# Fitting a nanobody to a nuclear transport factor 2 family protein

A loop tryptophan is the landmark of this site on the target, a nuclear transport factor 2 family protein from Pseudoalteromonas xiamenensis.

Target sequence: MDNRVAKFVENYNKLSKHELDRLNDMYHWNVRFQDPIHDIEGLDALRGYFSSLYQNLVHINFVVEHYFELEEFVFLYWTMNFRHQKLNGCKDILVSGHSHLVFEGEKVSYHRDYLDLGEMLYEHIPALGWVVKAIKKKASQ

Starting nanobody: QVQLVESGGALVQPGGSLRLSCAASGFIFSREGMRWYRQAPGKEREWVAGMFRDGSKTSYEDSVKGRFTISRDDARNTVYLQMNSLKPEDTAVYYCNVNYDGRYWGQGTQVTVSS

Predicted complex (target, then binder):
């Protein structure tokens, strides 16, 4: 049980554009995968998403700060550090987030990521990034 | 709230057929994939069959391939499991499932295959 979470995180950190077959070891064929802008059904579609995502990724690494496991439910709290050829001048981007996973045996059947899309994407686009940051600053007042 | 109600479970002889139904409510049925699971006494719940939300793909556990068929009727918010050539090993409580922001289960329906 603790082994399956460690294996999942290890496999996730070993994903690359050339090692997407690892998804077969991580997810069931009918997995539901969600994040703030995606709702993906099925391992084939998920592979396509990761292929597109990893096309320009120089590196990516997740550090799990905390996790909680209750039977089949796993909640991961992480920091993602990545570098993308077309974002932030190819400099490191640090994003905090968390994942809601449902394990079915050793594989995941449900995966939802909660993260700030501004931190990941919009804040690194010239001009738009200033607007996003200004809106976030105003909303926090 | 999500509700799933399985029905159609019965006692049948080996080689017989049975159709299970699962009535769903509390979500937009046509936007969700549906799955069937079963749990035999003393065993863990195991996946049996699944169907994508748009009906484009179905898949089956190896031991039921060619014997079981999953189908859906979006107008009636219902998913079905047609079970043919039933074997004693198919004896279990059958559950339907929707993977929507977590795992939702019905109460199950008992299928017993015995002479």
């Amino acid at each position: 049980m603790d082994n399956r979470v460690a294996k999942f995180v290890e496999n996730y950190n070993k994903l690359s554009k050339h090692e997407l077959d690892r998804l077969n070891d991580m997810y069931h064929w009918n997995v539901r995968f969600q994040d703030p802008i995606h709702d993906i059904e099925g391992l084939d579609a998920l592979r396509g998403y990761f292929s597109s995502l990893y096309q320009n990724l120089v590196h990516i690494n997740f550090v799990v700060e905390h996790y909680f496991e209750l039977e089949e439910f796993v909640f991961l709290y992480w920091t993602m550090n990545f570098r993308h050829q077309k974002l932030n001048g190819c400099k490191d981007i640090l994003v905090s987030g968390h994942s809601h996973l449902v394990f079915e045996g050793e594989k995941v059947s449900y995966h939802r990521d909660y993260l700030d899309l501004g931190e990941m994407l919009y804040e690194h686009i010239p001009a738009l990034g200033w607007v996003v940051k200004a809106i976030k600053k105003k909303a926090s007042q | 709230q999500v509700q799933l109600v399985e029905s159609g479970g019965a006692l049948v002889q080996p080689g017989g057929s049975l159709r299970l139904s699962c009535a769903a409510s509390g979500f937009i049925f046509s936007r969700e994939g549906m799955r069937w699971y079963r749990q035999a006494p003393g065993k863990e719940r195991e996946w049996v069959a699944g169907m994508f939300r748009d009906g484009s793909k179905t898949s089956y556990e190896d031991s039921v391939k060619g014997r079981f068929t999953i189908s859906r009727d979006d107008a009636r918010n219902t998913v079905y499991l047609q079970m043919n050539s039933l074997k004693p090993e198919d004896t279990a409580v059958y559950y339907c499932n929707v993977n929507y922001d977590g795992r939702y289960w019905g109460q199950g329906t008992q299928v017993t295959v015995s002479s």

Numbering runs sequentially along each chain, without an antibody scheme, and residues are the binder's unless marked as the target's. The tryptophan, target W29, initially lies against binder W47, F52 and S59. Every structure and every shift in binding here is computed, with no measurement to confirm it. Each trial alters the template, meaning the best design so far.

## Trial 1

Q: S59 in CDR2 rests on target W29, and G102 in CDR3 grazes target V102. Is S59E with G102F predicted to favour binding or disfavour it?

A: It is predicted to favour it, and both substitutions enter the template. E59 stays on target W29, F102 settles against target F73 and H100, and R103 gains a hydrogen bond to target S109. The ring plausibly covers surface that glycine leaves bare, though neither substitution is tested alone.

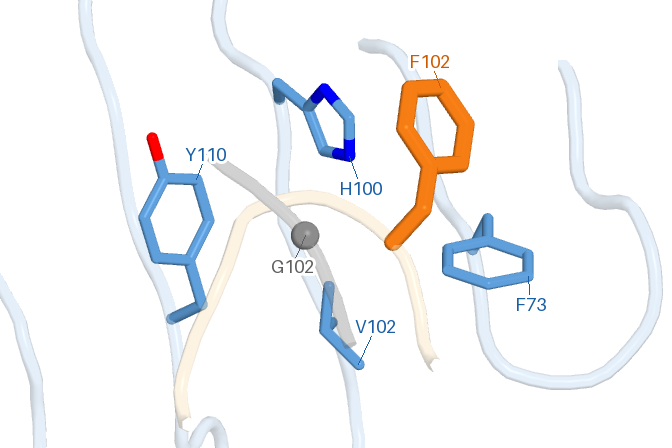
G102F, with the old residue gray, the new one orange and target F73, H100, V102 and Y110 blue. The close-ups each come from a single predicted structure, whose polar contacts are dashed; the text goes by what most predictions agree on, which may be fewer bonds.

## Trial 2

Q: R53 in CDR2 forms salt bridges with target D39 and E41, while Y100 brushes target V102 and Y110. I'm considering ordering R53K with Y100R. Is predicted binding better or worse than the template's?

A: Worse; predicted binding drops. K53 keeps only a backbone hydrogen bond to target E41, and R100 skims target R32 and Y110. Positive charge alone may not replace arginine's reach and multiple hydrogen-bond donors.

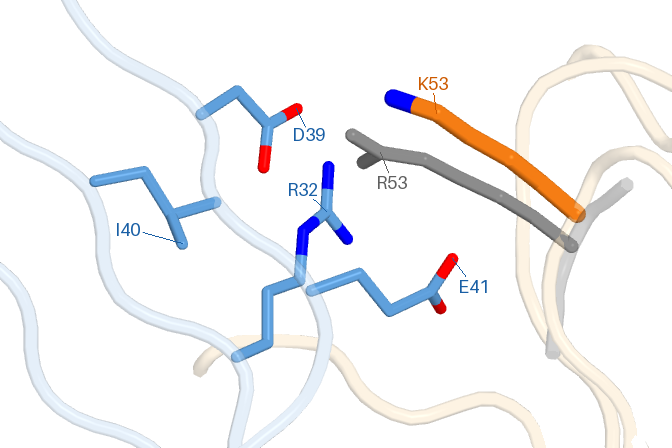
R53K beside target R32, D39, I40 and E41.

## Trial 3

Q: F52 lies against target W29, N30, E41 and G42. R103 contacts target F73 and V102, pairs with target E104 and hydrogen-bonds to target S109. What's the predicted binding outcome of F52L with R103M?

A: An improvement, and both carry forward. L52 keeps the same partners, while M103 gives up the polar bonds and rests on target V102 and E104. G33 gains a backbone hydrogen bond to target E41, and N99 rearranges its hydrogen bonds. These mixed changes offer no clear cause.

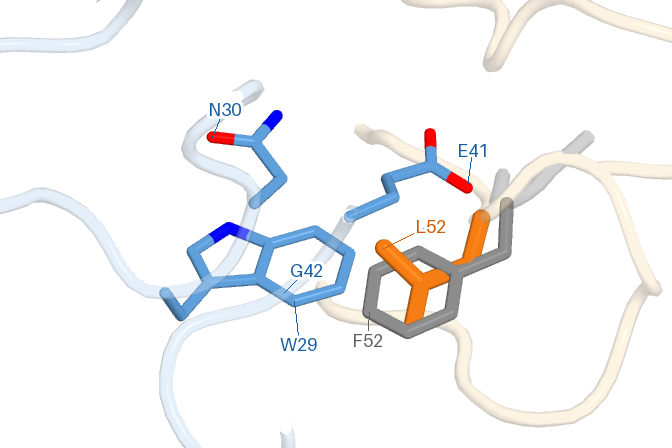
F52L among target W29, N30, E41 and G42.

## Trial 4

Q: K57 leans on target W29 and forms a salt bridge with target D44; N99 hydrogen-bonds to target S109. Say whether K57Y with N99K raises predicted binding.

A: It doesn't; it lowers it sharply. Y57 still meets target W29 but loses the salt bridge. K99 gains one with target E104 and presses against target S109 and Y110. The lost ion pair, or the cost of partly burying lysine, may outweigh those gains.

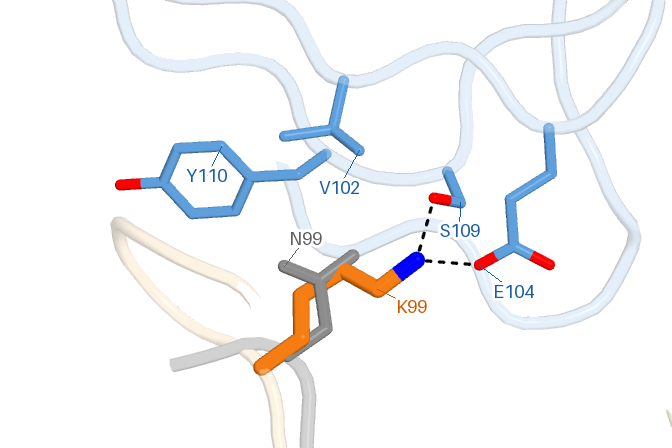
N99K with target V102, E104, S109 and Y110.

## Trial 5

Q: G33 and D101 make backbone hydrogen bonds to target E41 and H100, respectively. How would G33Y with D101A change engagement with the target?

A: It greatly weakens predicted engagement, and no reliable bound arrangement emerges. Tyrosine may not fit where glycine sits so near the target, but there are no contacts to check this against.

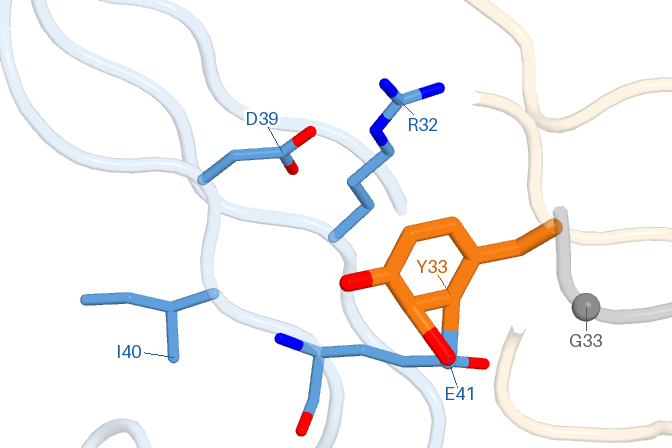
G33Y near target R32, D39, I40 and E41.

## Trial 6

Q: L52 contacts target W29, N30, E41 and G42, N99 hydrogen-bonds to target S109, and Y100 grazes target Y110. Do L52F, N99L and Y100I together favour binding or disfavour it?

A: They favour it in the prediction, and all three join the template. The restored F52 has the same partners and I100 remains peripheral, but L99 nestles against target V102, S109 and Y110. Leucine's fit to this largely nonpolar patch is a likely contributor, although it is not isolated.

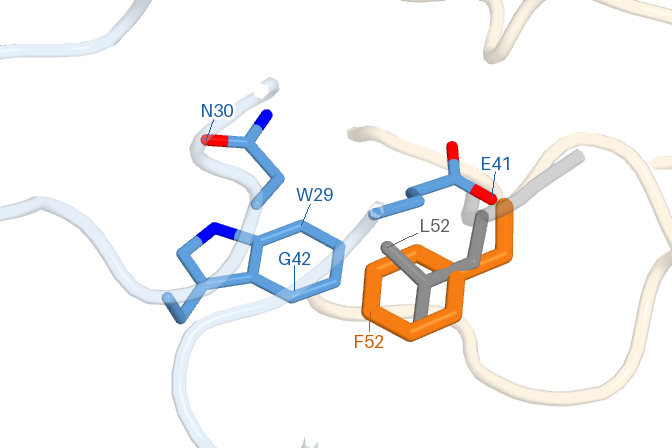
L52F among target W29, N30, E41 and G42.

## Trial 7

Q: R35 now forms a salt bridge with target E104, and L99 sits on target V102, S109 and Y110. If I order R35K with L99M, should I expect better or worse binding than the template's?

A: Much worse; predicted binding falls steeply. K35 scarcely reaches target N30 and E104, and M99 loses contact with target S109. Both substitutions are conservative, which suggests that exact reach or shape matters.

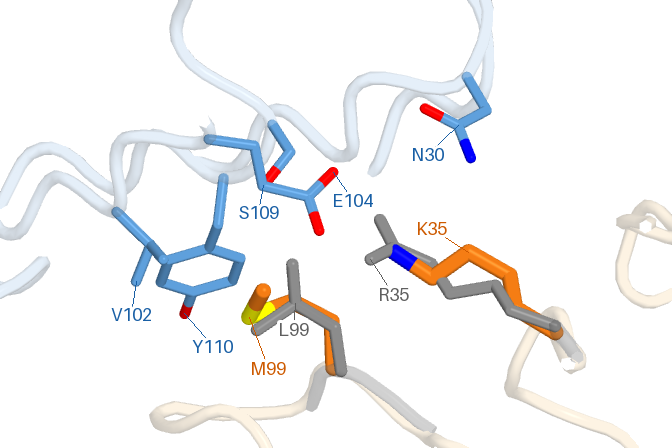
L99M and R35K with target N30, V102, E104, S109 and Y110.

## Trial 8

Q: F52 covers target W29, N30, E41 and G42, and R53 pairs with target D39 and E41. What's the binding outcome of F52Y with R53G?

A: A predicted reduction. Y52 keeps the packing and adds a hydrogen bond to the backbone of target W29, while G53 retains only its backbone bond to target E41. The missing salt bridges probably cost more than the hydroxyl returns.

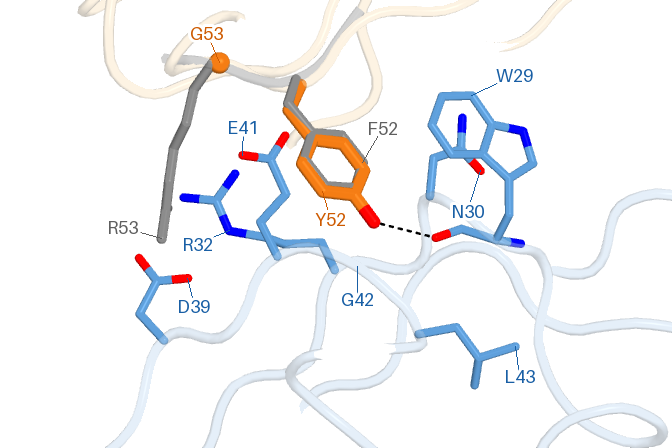
F52Y and R53G with target W29, N30, D39 and E41.

## Trial 9

Q: E32 pairs with target R32, F52 lies by target W29, and L99 contacts target V102, S109 and Y110. Say whether combining E32I, F52W and L99F raises binding.

A: It doesn't; modelled binding is far lower, with no dependable placement of the nanobody. Isoleucine cannot form a salt bridge, and the larger rings may crowd the interface, but these effects cannot be separated.

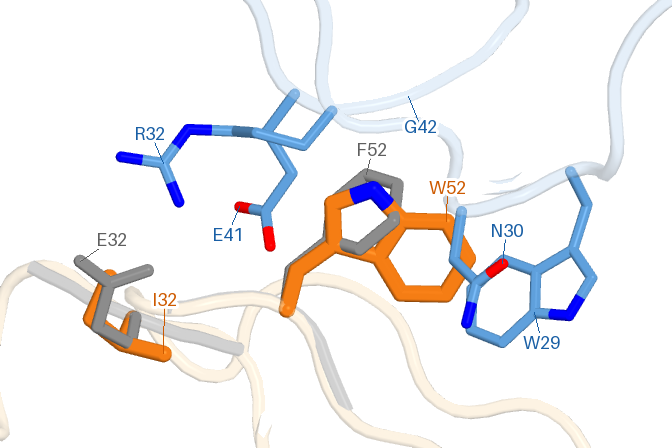
F52W and E32I, overlaid on the template's pose, with target W29, N30, R32, E41 and G42.

## Trial 10

Q: R35 pairs with target E104, and I100 lightly touches target Y110. How would R35N with I100T change engagement?

A: It weakens computed engagement. N35 hydrogen-bonds to target N30 instead, T100 stays marginal, and D101 comes to rest on target Y110. A short, neutral amide seems a poor exchange for the salt bridge.

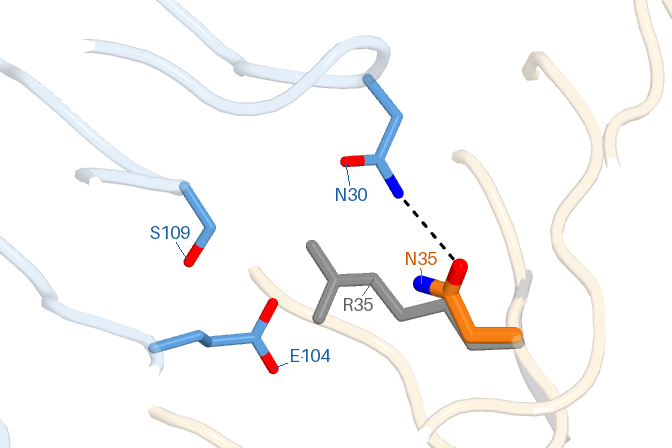
R35N beside target N30, E104 and S109.

## Trial 11

Q: F52 rests against target W29, N30, E41 and G42, while R53 bridges target D39 and E41. Does F52Y with R53Q favour binding or disfavour it?

A: It strongly disfavours it in the prediction, leaving the bound geometry uncertain. Glutamine lacks the charge that suits these acidic residues. That does not explain why it fares worse than glycine does alongside the same Y52 in trial 8.

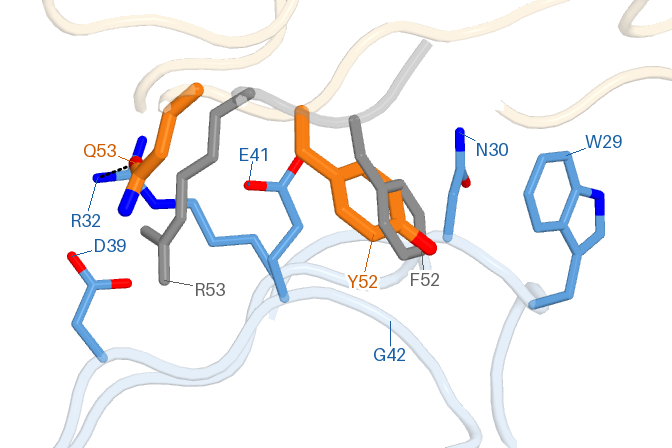
F52Y and R53Q with target W29, N30, D39 and E41.

## Trial 12

Q: R53 pairs with target D39 and E41, and E59 leans on target W29. I'm weighing an order for R53N with E59L. Is it expected to bind better or worse than the template?

A: Far worse; expected binding drops, and the complex cannot be modelled with confidence. Asparagine removes the charge facing the acidic pair, and leucine may add a penalty of its own.

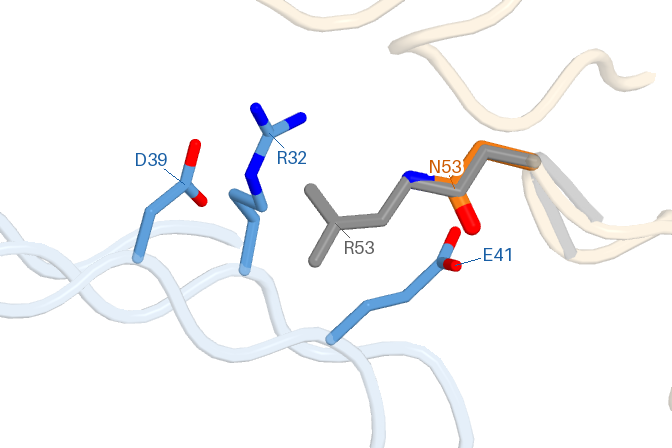
R53N, overlaid on the template's pose, with target R32, D39 and E41.

## Trial 13

Q: F52 sits by target W29, R53 bridges target D39 and E41, and F102 contacts target F73. What's the binding outcome of F52N, R53V and F102K together?

A: A large predicted reduction, with no trustworthy structure to inspect. Removing two aromatic rings and the arginine probably undermines several parts of the interface at once.

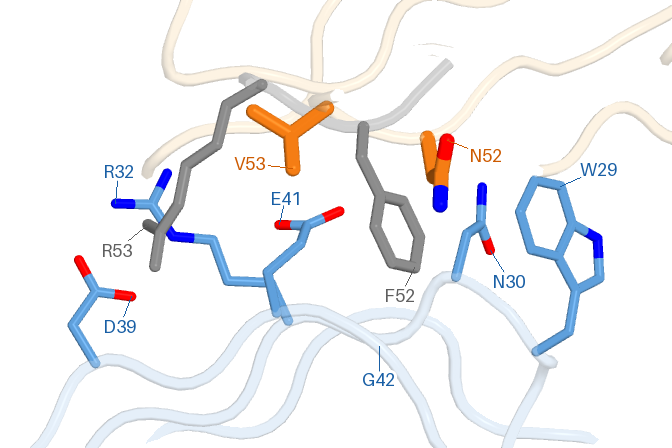
R53V and F52N with target W29, N30, D39 and E41.

## Trial 14

Q: R53 forms salt bridges with target D39 and E41, and F102 lies on target F73. Say whether R53N with F102T raises predicted binding.

A: It doesn't; it lowers it. N53 keeps packing and a backbone hydrogen bond with target E41, and T102 still meets target F73, so the lost salt bridges are the likelier cause. The steeper fall in trial 12 suggests that the substitution accompanying R53N also matters.

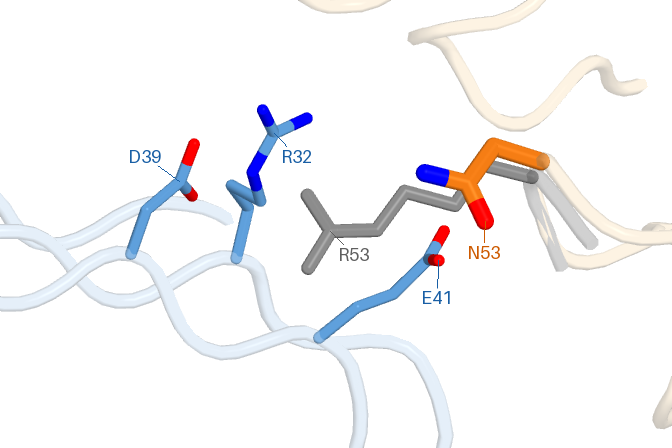
R53N beside target R32, D39 and E41.

## Trial 15

Q: K57 contacts target W29 and pairs with target D44, while D101's backbone hydrogen-bonds to target H100. How would K57L with D101W change engagement?

A: It weakens modelled engagement. W101 keeps the backbone bond and adds packing against target H100 and Y110, while L57 touches only target W29. As in trial 4, losing the salt bridge to target D44 may be responsible.

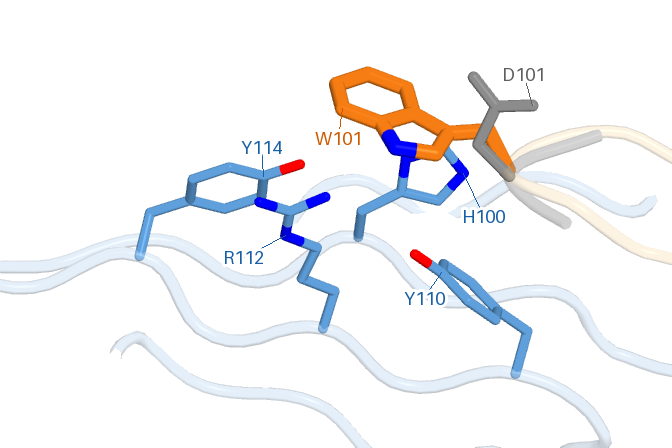
D101W with target H100, Y110, R112 and Y114.

## Trial 16

Q: G33 now only grazes target E41, and R35 pairs with target E104. Does G33S with R35I favour binding or disfavour it?

A: It is predicted to disfavour it heavily, and no convincing bound position is found. Isoleucine cannot replace the salt bridge, and even serine may crowd position 33.

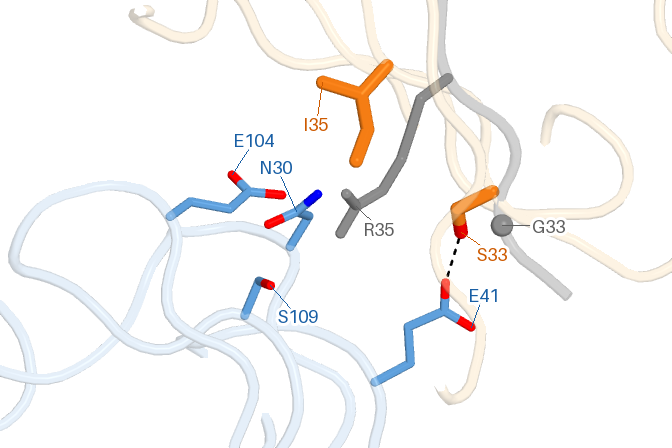
R35I and G33S with target N30, E41, E104 and S109.

## What this target wants

The best design is the template from trial 6, carrying S59E, N99L, Y100I, G102F and R103M. Its predicted binding is far better than the starting nanobody's, with moderate confidence in the modelled interface.

Final sequence: QVQLVESGGALVQPGGSLRLSCAASGFIFSREGMRWYRQAPGKEREWVAGMFRDGSKTEYEDSVKGRFTISRDDARNTVYLQMNSLKPEDTAVYYCNVLIDFMYWGQGTQVTVSS

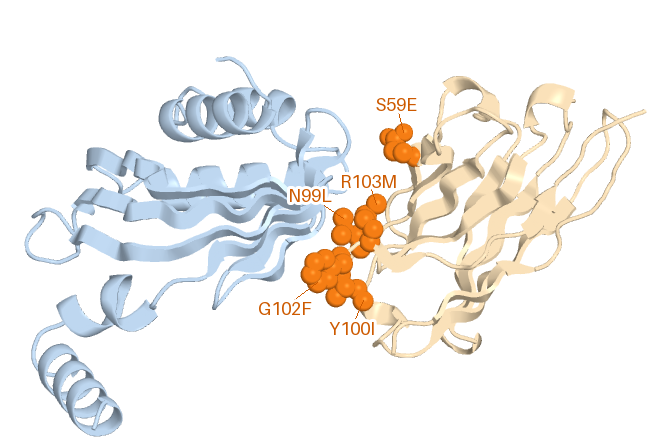
The final complex, with the target pale blue, the binder pale orange and side chains that differ from the start as orange spheres.

The predictions favour complementary charges: R53 for target D39 and E41, R35 for target E104, K57 for target D44, and E32 for target R32. Every variant replacing one of these fares worse, even with lysine for arginine, though always alongside other substitutions. The case is strongest for R53 and R35.

They also favour packing around target W29, supplied by binder W47, F52, K57 and E59, with leucine apparently tolerated at 52. In CDR3, they prefer nonpolar side chains: leucine at 99 against target V102 and Y110, phenylalanine at 102 against target F73, and methionine at 103 against target V102. Position 100 makes little contact.

On this evidence, avoid enlarging G33, replacing L99 with lysine, methionine or phenylalanine, or trading the salt bridges at 35, 53 and 57 for new contacts elsewhere.